Sequence edits in a minibinder against an HK97 gp10 family phage protein

The target was a phage protein of the HK97 gp10 family from Oxalobacteraceae, possibly a single domain of it.

Target sequence: MANFDIEMSGDLFGVLTKFESKVREKVLFSGAAAMAKVIYDEAKINALKHTKSGTLYDAIYRVHSKDKSTEQKVTYEISWNKTRAPHGHLIEFGTVRAPAYPFIRPAFDRISDAIKAGQDRMREALNKRAS

Starting minibinder sequence: DEEIEALLKLAALAMVIRDSNGNIIGSGYSKEEVIEIAKEAFEILHDKYGYSKEKIIELYERILKNSYENAEEILKELREFIASR

Here is the predicted structure of the unmutated complex.
């Protein structure tokens, strides 16, 4: 189960009312995907800071969550493959006996960059559909 | 297109990070930044593109409702701003 969601919430469908419904859906999807990529890339970099093997690095993923998304809300999940890296939870959250060495949560410090990337991608998508 | 840029500014306010329980654990903007960005968008959308005050209030509500813990506080200040204009 994914522990962290990158989400465009707040009913953005209404914000882009001058565009067709399918254009709005593609634009929101593109924006959310771009946001997720920024956080994903940072999480992978962070994973290398605390492990010497590439196992956790290779196990980190991002995916569009259809069950958490609607016409007005697009969600991407950032997590790691539990079969490839079963120790990921120990590293991210620690235990009662071991400290945490988080790799996903510190990536959220890049949220401003993620928002800009999302806006840039949405702008590109809107300009492409307008031309 | 200045209208599109104003709408993208508002869209950015709705971008959040949640934990698995749905709690907001990251957002890109402070309350003060949200208000500043919303006011900038209002001046463009209302003054240049003719959006009614009521339409813009609706846009704010749609964006902020689930994106900020203090959404009602922010909306109160924005409604007062719009009423003064």
């Amino acid at each position: 189960m994914a522990n962290f969601d990158i989400e465009m919430s707040g009913d953005l469908f209404g914000v882009l009312t001058k565009f067709e419904s399918k254009v709005r859906e593609k634009v929101l999807f593109s924006g959310a995907a771009a946001m997720a990529k920024v956080i994903y890339d940072e999480a992978k970099i962070n994973a290398l800071k605390h492990t010497k093997s590439g196992t956790l690095y290779d196990a980190i993923y991002r995916v569009h969550s259809k069950d958490k998304s609607t016409e007005q809300k697009v969600t991407y999940e950032i997590s790691w493959n539990k079969t490839r890296a079963p120790h990921g939870h120990l590293i991210e959250f620690g235990t009662v006996r071991a400290p945490a060495y988080p790799f996903i949560r510190p990536a959220f410090d890049r949220i401003s960059d993620a928002i800009k990337a999302g806006q840039d991608r949405m702008r590109e998508a809107l300009n492409k559909r307008a031309s | 297109d200045e209208e599109i840029e104003a709408l993208l500014k508002l869209a950015a306010l709705a971008m959040v990070i949640r934990d698995s329980n749905g709690n907001i654990i990251g957002s890109g903007y402070s309350k003060e930044e949200v208000i500043e960005i919303a006011k900038e968008a209002f001046e463009i959308l209302h003054d240049k593109y003719g959006y009614s005050k009521e339409k813009i209030i609706e846009l704010y509500e749609r964006i902020l409702k689930n994106s900020y813990e203090n959404a009602e506080e922010i909306l109160k200040e924005l409604r007062e701003f719009i009423a003064s204009r």

All structures and binding outcomes described here were computed, and none was measured in an assay.

Mutant 1 changed binder isoleucine 4 to leucine and methionine 15 to leucine, and computationally it bound far less favorably than the starting design, the initial reference. In the binder's first helix, Leu4 traded target Phe19 for Leu126. In its first strand, Leu15 kept target Met35 and Ile115 but exchanged Met8 and Gly118 for Ile6 and Ile111, both of which binder Ile17 lost. A backbone hydrogen bond to target Ser9 also disappeared, suggesting that even conservative edits could unsettle the strand.

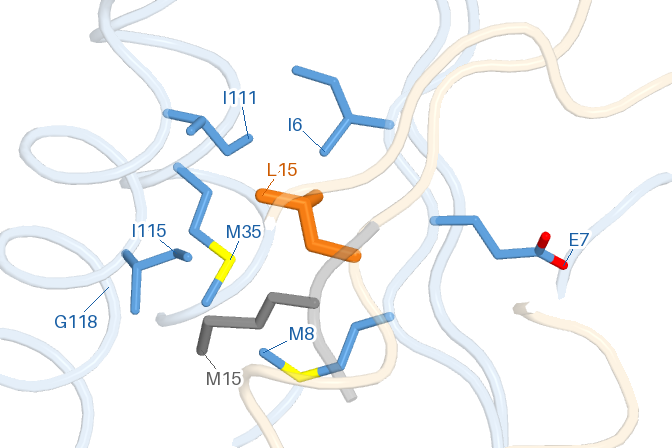
Binder methionine 15 to leucine, with the old side chain gray, the new one orange, and target residues including Ile6, Met35, Ile111 and Ile115 blue. In every panel, a dashed line is a polar contact in that particular model; a bond that most other predictions lack is treated as absent in the text.

Mutant 2 carried isoleucine 17 to lysine and leucine 59 to asparagine; relative to the reference, predicted binding deteriorated. Binder Ile17, in the first strand, had rested against target Ile6, Phe108 and Ile111, whereas lysine kept only Phe108, its charge probably ill suited to this nonpolar patch. In the third helix, binder Asn59 retained target Val15 and added a hydrogen bond to the Asp11 backbone.

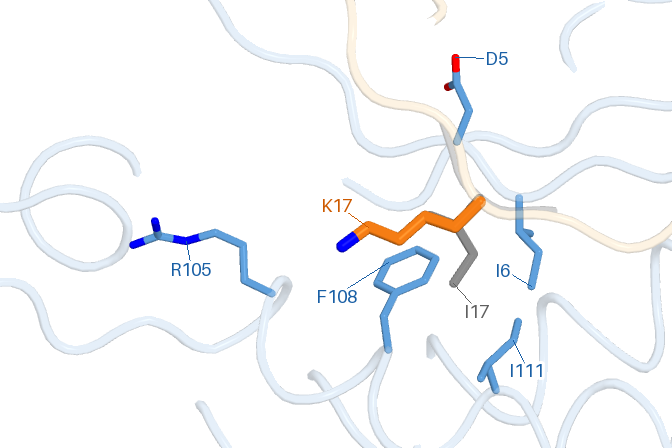
Binder isoleucine 17 to lysine, with target Ile6, Phe108 and Ile111.

For mutant 3, combining alanine 12 to glutamine, isoleucine 17 to asparagine and isoleucine 63 to leucine, the computed result was a large loss of binding relative to the reference. Binder Ala12 had contacted target Gln119, binder Ile17 the nonpolar patch, and binder Ile63 target Val15. The mutant could not be placed reliably on the target, so no new contacts could explain the loss.

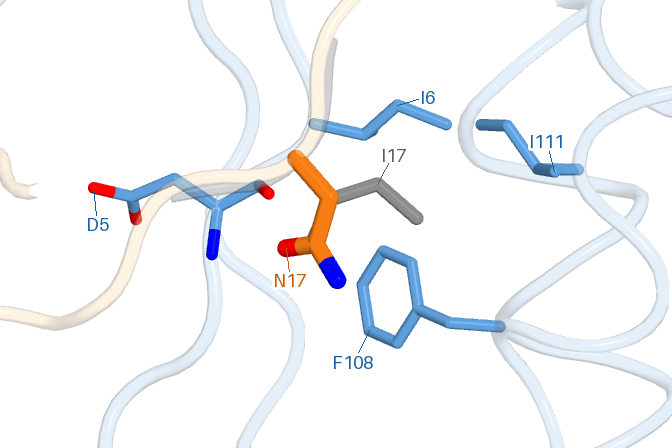
Binder isoleucine 17 to asparagine, with target Ile6, Phe108 and Ile111.

With the reference as the baseline, leucine 8 to isoleucine and glycine 26 to glutamine (mutant 4) greatly raised predicted affinity. In the first helix, binder Ile8 kept target Met122 and Arg123, gave up a backbone hydrogen bond to Gln119, and gained packing against Gln119 and Leu126. In the second strand, binder Gly26 had only grazed target Ile111, whereas glutamine lay against it and hydrogen-bonded to the Phe108 backbone. Both edits plausibly improved the fit, although neither was tested alone. This mutant became the reference.

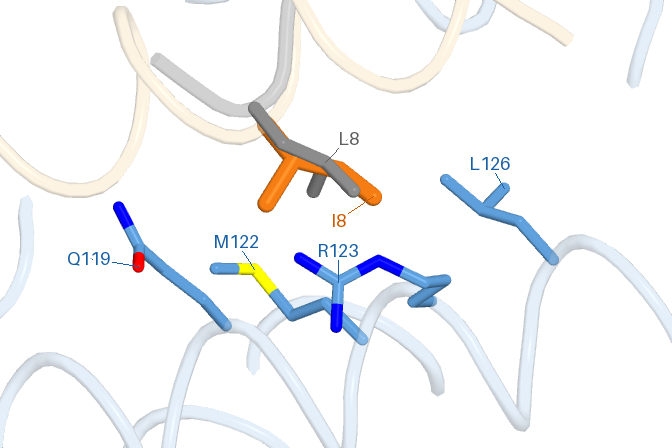
Binder leucine 8 to isoleucine, with target Gln119, Met122, Arg123 and Leu126.

Relative to the new reference, leucine 7 to tryptophan and glycine 28 to tyrosine (mutant 5) greatly weakened the modelled association. Binder Trp7 reached beyond target Val15 to Phe13 and Leu16, and binder Tyr28, in a loop, settled against target Ile111 and Ile115, which glycine had scarcely reached. However, binder Ile8 lost target Leu126 and binder Ala12 lost target Gln119. The bulky rings may have made their contacts at the expense of the first helix's fit.

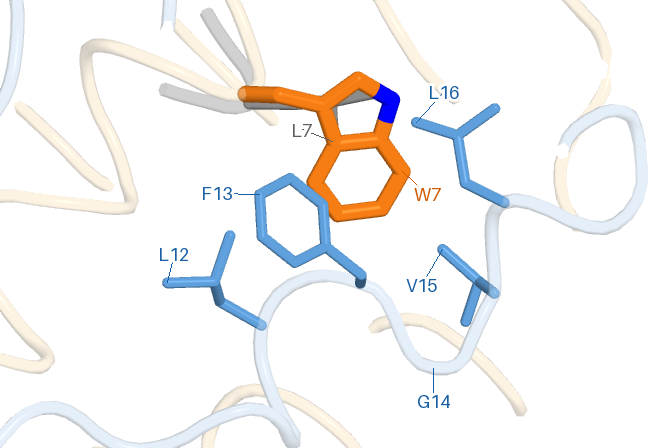
Binder leucine 7 to tryptophan, with target Phe13, Val15 and Leu16.

Mutant 6, carrying aspartate 19 to alanine, serine 27 to tryptophan and arginine 62 to glutamate, was computed to bind much less favorably than the reference. Binder position 19 remained marginal, and Trp27 gained target Phe108. In the third helix, binder Glu62 replaced a salt bridge to target Asp11 with a probably repulsive pairing of like charges. The binder shifted on the target, and its Gln26 lost the hydrogen bond to target Phe108.

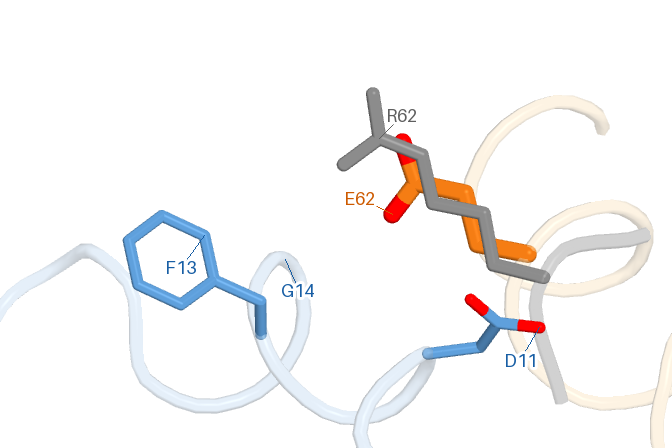
Binder arginine 62 to glutamate, with target Asp11, Phe13 and Gly14.

Mutant 7 combined isoleucine 17 to phenylalanine, isoleucine 25 to phenylalanine and arginine 62 to glutamate; against the reference, predicted binding deteriorated sharply. Both rings retained the contacts of the isoleucines, and binder Phe17 added target Ile6. Yet the salt bridge to target Asp11 and the hydrogen bond to Phe108 were again absent, and binder Leu59 and Ile63 left target Leu12. Charge repulsion, crowding by the rings, or both could have been responsible.

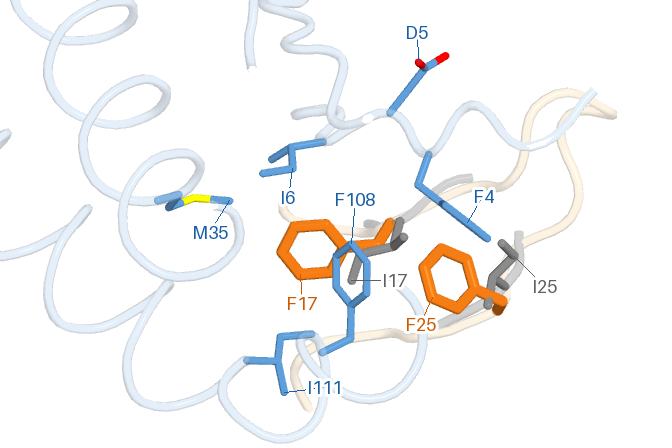
Binder isoleucines 17 and 25 to phenylalanine, with target Phe4, Ile6, Phe108 and Ile111.

For isoleucine 17 to valine with tyrosine 51 to glutamine (mutant 8), the prediction was a loss of binding relative to the reference. Binder Val17, one carbon shorter, kept target Phe108 but no longer reached Ile111, and binder Ile25 lost target Phe108. Binder loop position 51 gained a contact with target Val15, which apparently did not offset the thinner hydrophobic packing.

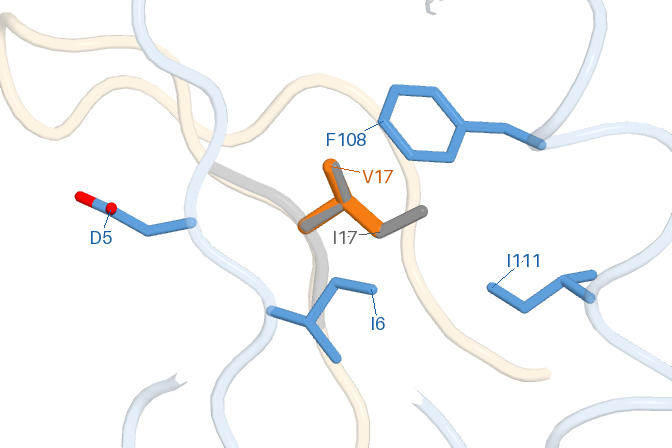
Binder isoleucine 17 to valine, with target Ile6, Phe108 and Ile111.

Taking the reference as the baseline, methionine 15 to isoleucine and glutamine 26 to aspartate (mutant 9) greatly lowered predicted affinity. Binder Ile15 held target Met35 and Ile115 but lost Ile111, while binder Asp26 made no lasting contact. Aspartate is shorter than glutamine and lacks its amide donor, which probably explained the missing hydrogen bond to the target Phe108 backbone.

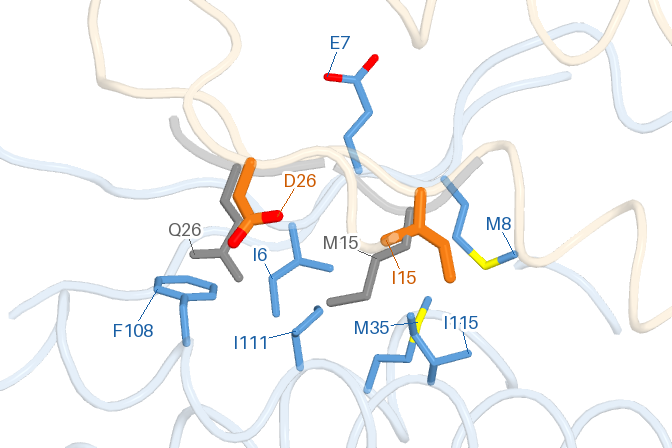
Binder methionine 15 to isoleucine and glutamine 26 to aspartate, with target Met35, Phe108, Ile111 and Ile115.

Relative to the reference, glutamate 5 to tryptophan and serine 20 to glutamine (mutant 10) left the modelled association essentially unaltered. Binder Trp5 exchanged a salt bridge with target Arg123 for packing against Gln119 and Arg123, perhaps an even trade. In a binder loop, Gln20 preserved the backbone hydrogen bond with target Asn3 and added a bond to the Ala2 backbone. Neither edit was carried forward.

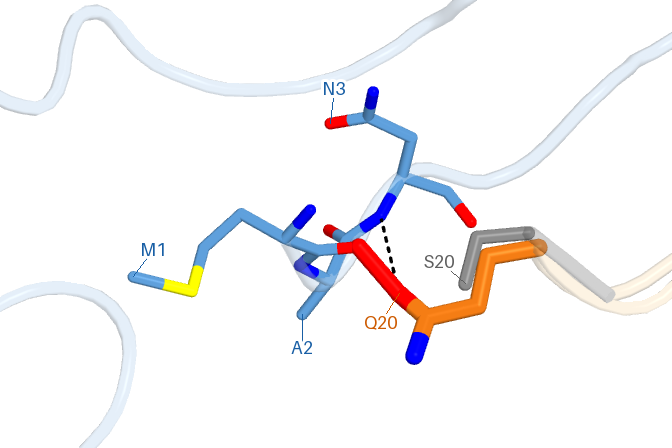
Binder serine 20 to glutamine, with target Met1, Ala2 and Asn3.

Computationally, mutant 11, carrying alanine 11 to glycine, alanine 14 to proline and arginine 18 to tyrosine, bound far less favorably than the reference. Binder Tyr18 preserved backbone pairing with target Asp5 but replaced the salt bridge to Glu7 with a hydrogen bond. Binder position 11 still made only glancing contact, and Pro14 stayed against target Ser9, adding a hydrogen bond. Glycine and proline both tend to destabilize helices, so the first helix may also have suffered.

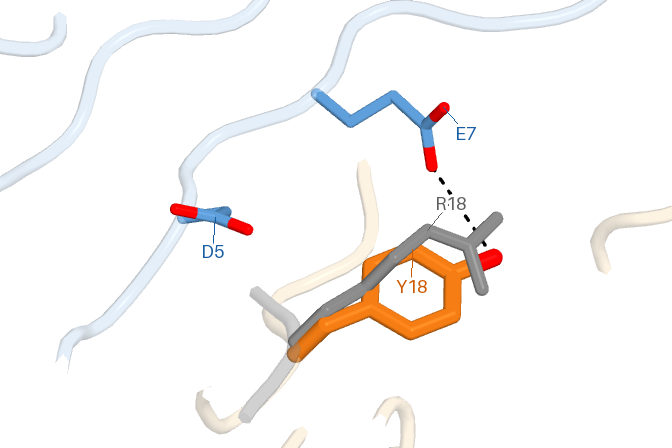
Binder arginine 18 to tyrosine, with target Asp5 and Glu7.

Mutant 12 paired alanine 12 to arginine with isoleucine 63 to leucine; predicted binding fell far below that of the reference. Binder Arg12 added target Ile115 to its Gln119 contact, and binder Leu63 added target Val15 to Leu12. Meanwhile, binder Ile25 lost its packing and Gln26 its hydrogen bond with target Phe108. A long, charged side chain beside nonpolar target Ile115 may have disturbed the fit, but the two edits were not separated.

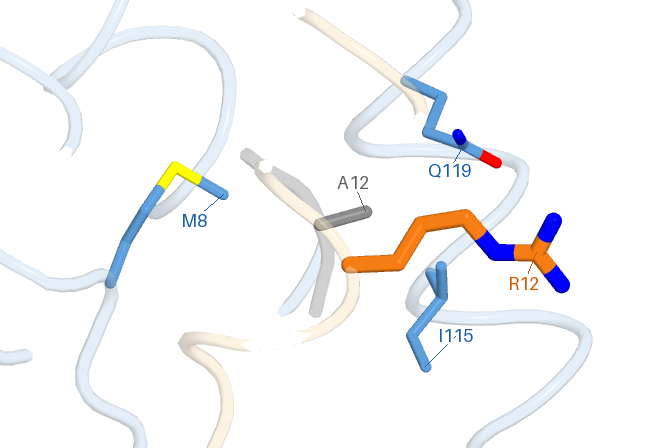
Binder alanine 12 to arginine, with target Met8, Ile115 and Gln119.

For methionine 15 to glutamine with isoleucine 17 to glycine (mutant 13), the computed result was a large loss of binding against the reference. Binder Gln15 hydrogen-bonded to the backbone of target Met8 and Ser9 but lost Ile111, and binder Gly17 only skimmed target Phe108 and Ile111. Binder Gln26 also lost its hydrogen bond. The new polar bonds seemingly could not replace hydrophobic coverage.

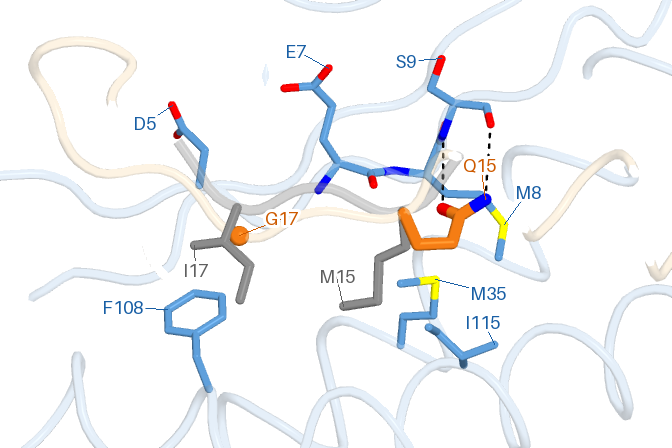
Binder methionine 15 to glutamine and isoleucine 17 to glycine, with target Met8, Ser9, Met35 and Phe108.

With the reference as the baseline, alanine 14 to methionine, isoleucine 63 to valine and leucine 64 to isoleucine (mutant 14) raised predicted affinity. At the end of the first helix, binder Ala14 had packed only against target Ser9. Methionine spanned target Met8, Ser9, Gly10 and Leu12, and formed a backbone hydrogen bond with Ser9. Binder Val63 kept target Leu12, and position 64 still had no steady contact. The contacts pointed to binder Met14, although no mutant isolated it. This design became the reference.

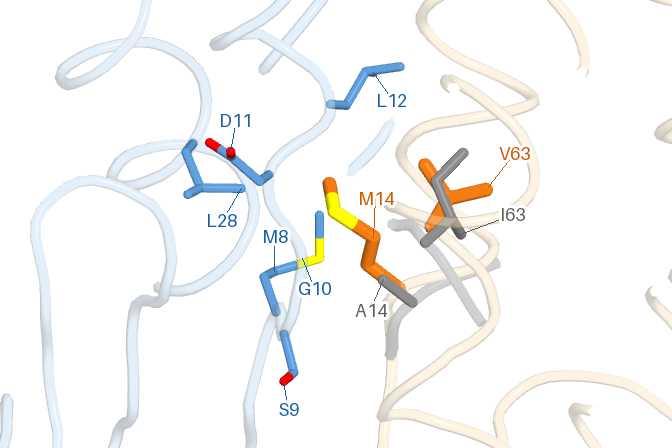
Binder alanine 14 to methionine and isoleucine 63 to valine, with target Met8, Ser9, Gly10 and Leu12.

Relative to this reference, isoleucine 8 to asparagine and arginine 18 to lysine (mutant 15) weakened the modelled association. Binder Asn8 stayed against target Gln119 and hydrogen-bonded to its backbone, but relinquished Met122, Arg123 and Leu126. Binder Lys18 reproduced arginine's contacts, including the salt bridge to target Glu7, making the lost helix packing the likelier cause.

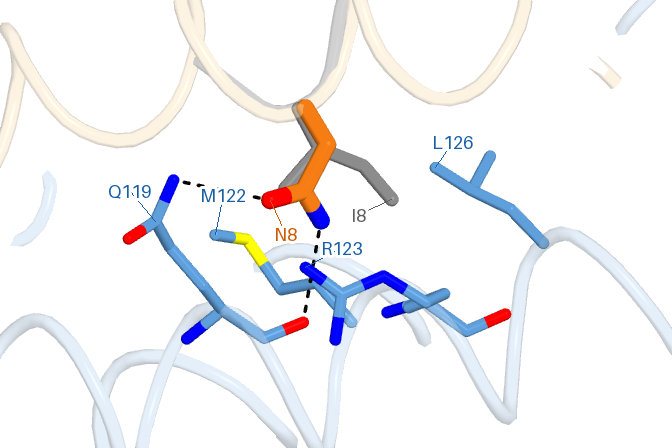
Binder isoleucine 8 to asparagine, with target Gln119, Met122, Arg123 and Leu126.

Mutant 16, carrying lysine 9 to asparagine and glutamate 58 to aspartate, was computed to bind comparably to the reference. Binder Asn9 hydrogen-bonded to target Gln119, which lysine had only brushed, while the shorter binder Asp58 lost target Val15. These changes may have been minor or may have cancelled, and the reference was retained.

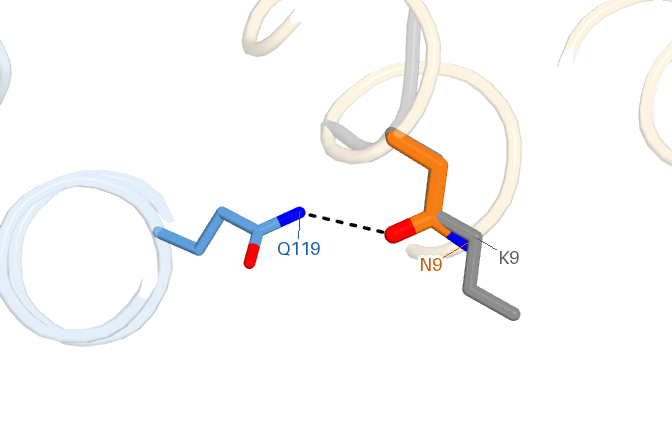
Binder lysine 9 to asparagine, with target Gln119.

Mutant 17 introduced methionine 14 to threonine and valine 16 to tyrosine; relative to the reference, predicted binding deteriorated greatly. Binder Thr14 kept target Ser9 and Leu12 and added a hydrogen bond to Ser9, but lost Met8 and Gly10. Binder Tyr16 maintained backbone pairing with target Glu7 and added hydrogen bonds to Glu7 and Ser9. Binder Met15 and Ile17 both lost target Ile6, so lost packing again appeared to outweigh added polar bonds.

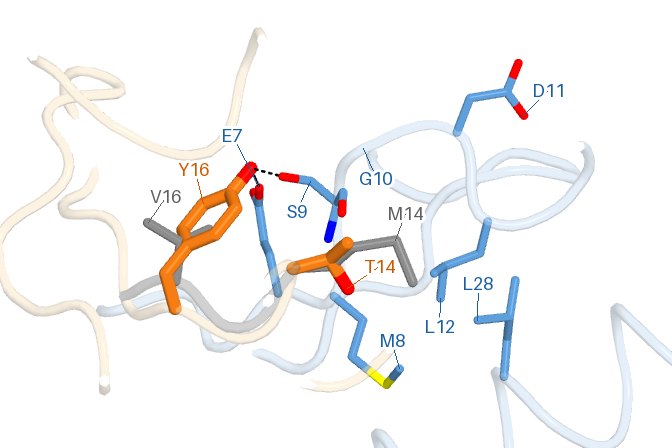
Binder methionine 14 to threonine and valine 16 to tyrosine, with target Glu7, Met8, Ser9 and Leu12.

The best design overall was mutant 14, predicted to bind far better than the starting design. It carried leucine 8 to isoleucine, alanine 14 to methionine, glycine 26 to glutamine, isoleucine 63 to valine and leucine 64 to isoleucine, and its interface was modelled with confidence.

Final sequence: DEEIEALIKLAALMMVIRDSNGNIIQSGYSKEEVIEIAKEAFEILHDKYGYSKEKIIELYERVIKNSYENAEEILKELREFIASR

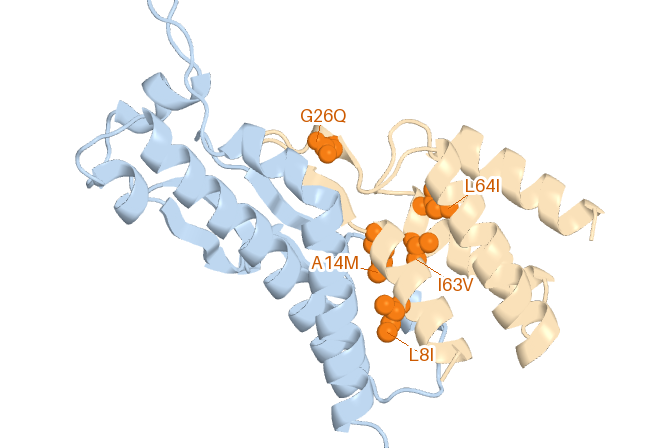
The whole final complex, with the target pale blue, the binder pale orange, and side chains that differ from the start shown as orange spheres.

Because every mutant combined edits, preferences at single positions remained inferences. The predictions favored a binder strand paired through its backbone with target Asp5, Glu7 and Ser9, presenting binder Met15 and Ile17 to the hydrophobic surface of target Ile6, Met35, Phe108, Ile111 and Ile115. Around this core they favored a branched hydrophobic residue, Ile8, against target Met122 and Leu126, a long flexible one, Met14, across target Met8 to Leu12, and an amide, Gln26, able to reach the target Phe108 backbone. They also favored positive charges at binder positions 18 and 62, opposite target Glu7 and Asp11, and aliphatic residues at binder positions 59 and 63 against target Leu12.

Binder positions 5, 9, 20 and 58 tolerated the paired edits tried. The predictions disfavored every mutant that replaced binder Met15 or Ile17, as well as those with an acid at binder position 26 or 62, larger residues at 7, 12, 16 or 28, or glycine and proline in the first helix. In general, they favored preserving close hydrophobic packing over trading it for additional hydrogen bonds.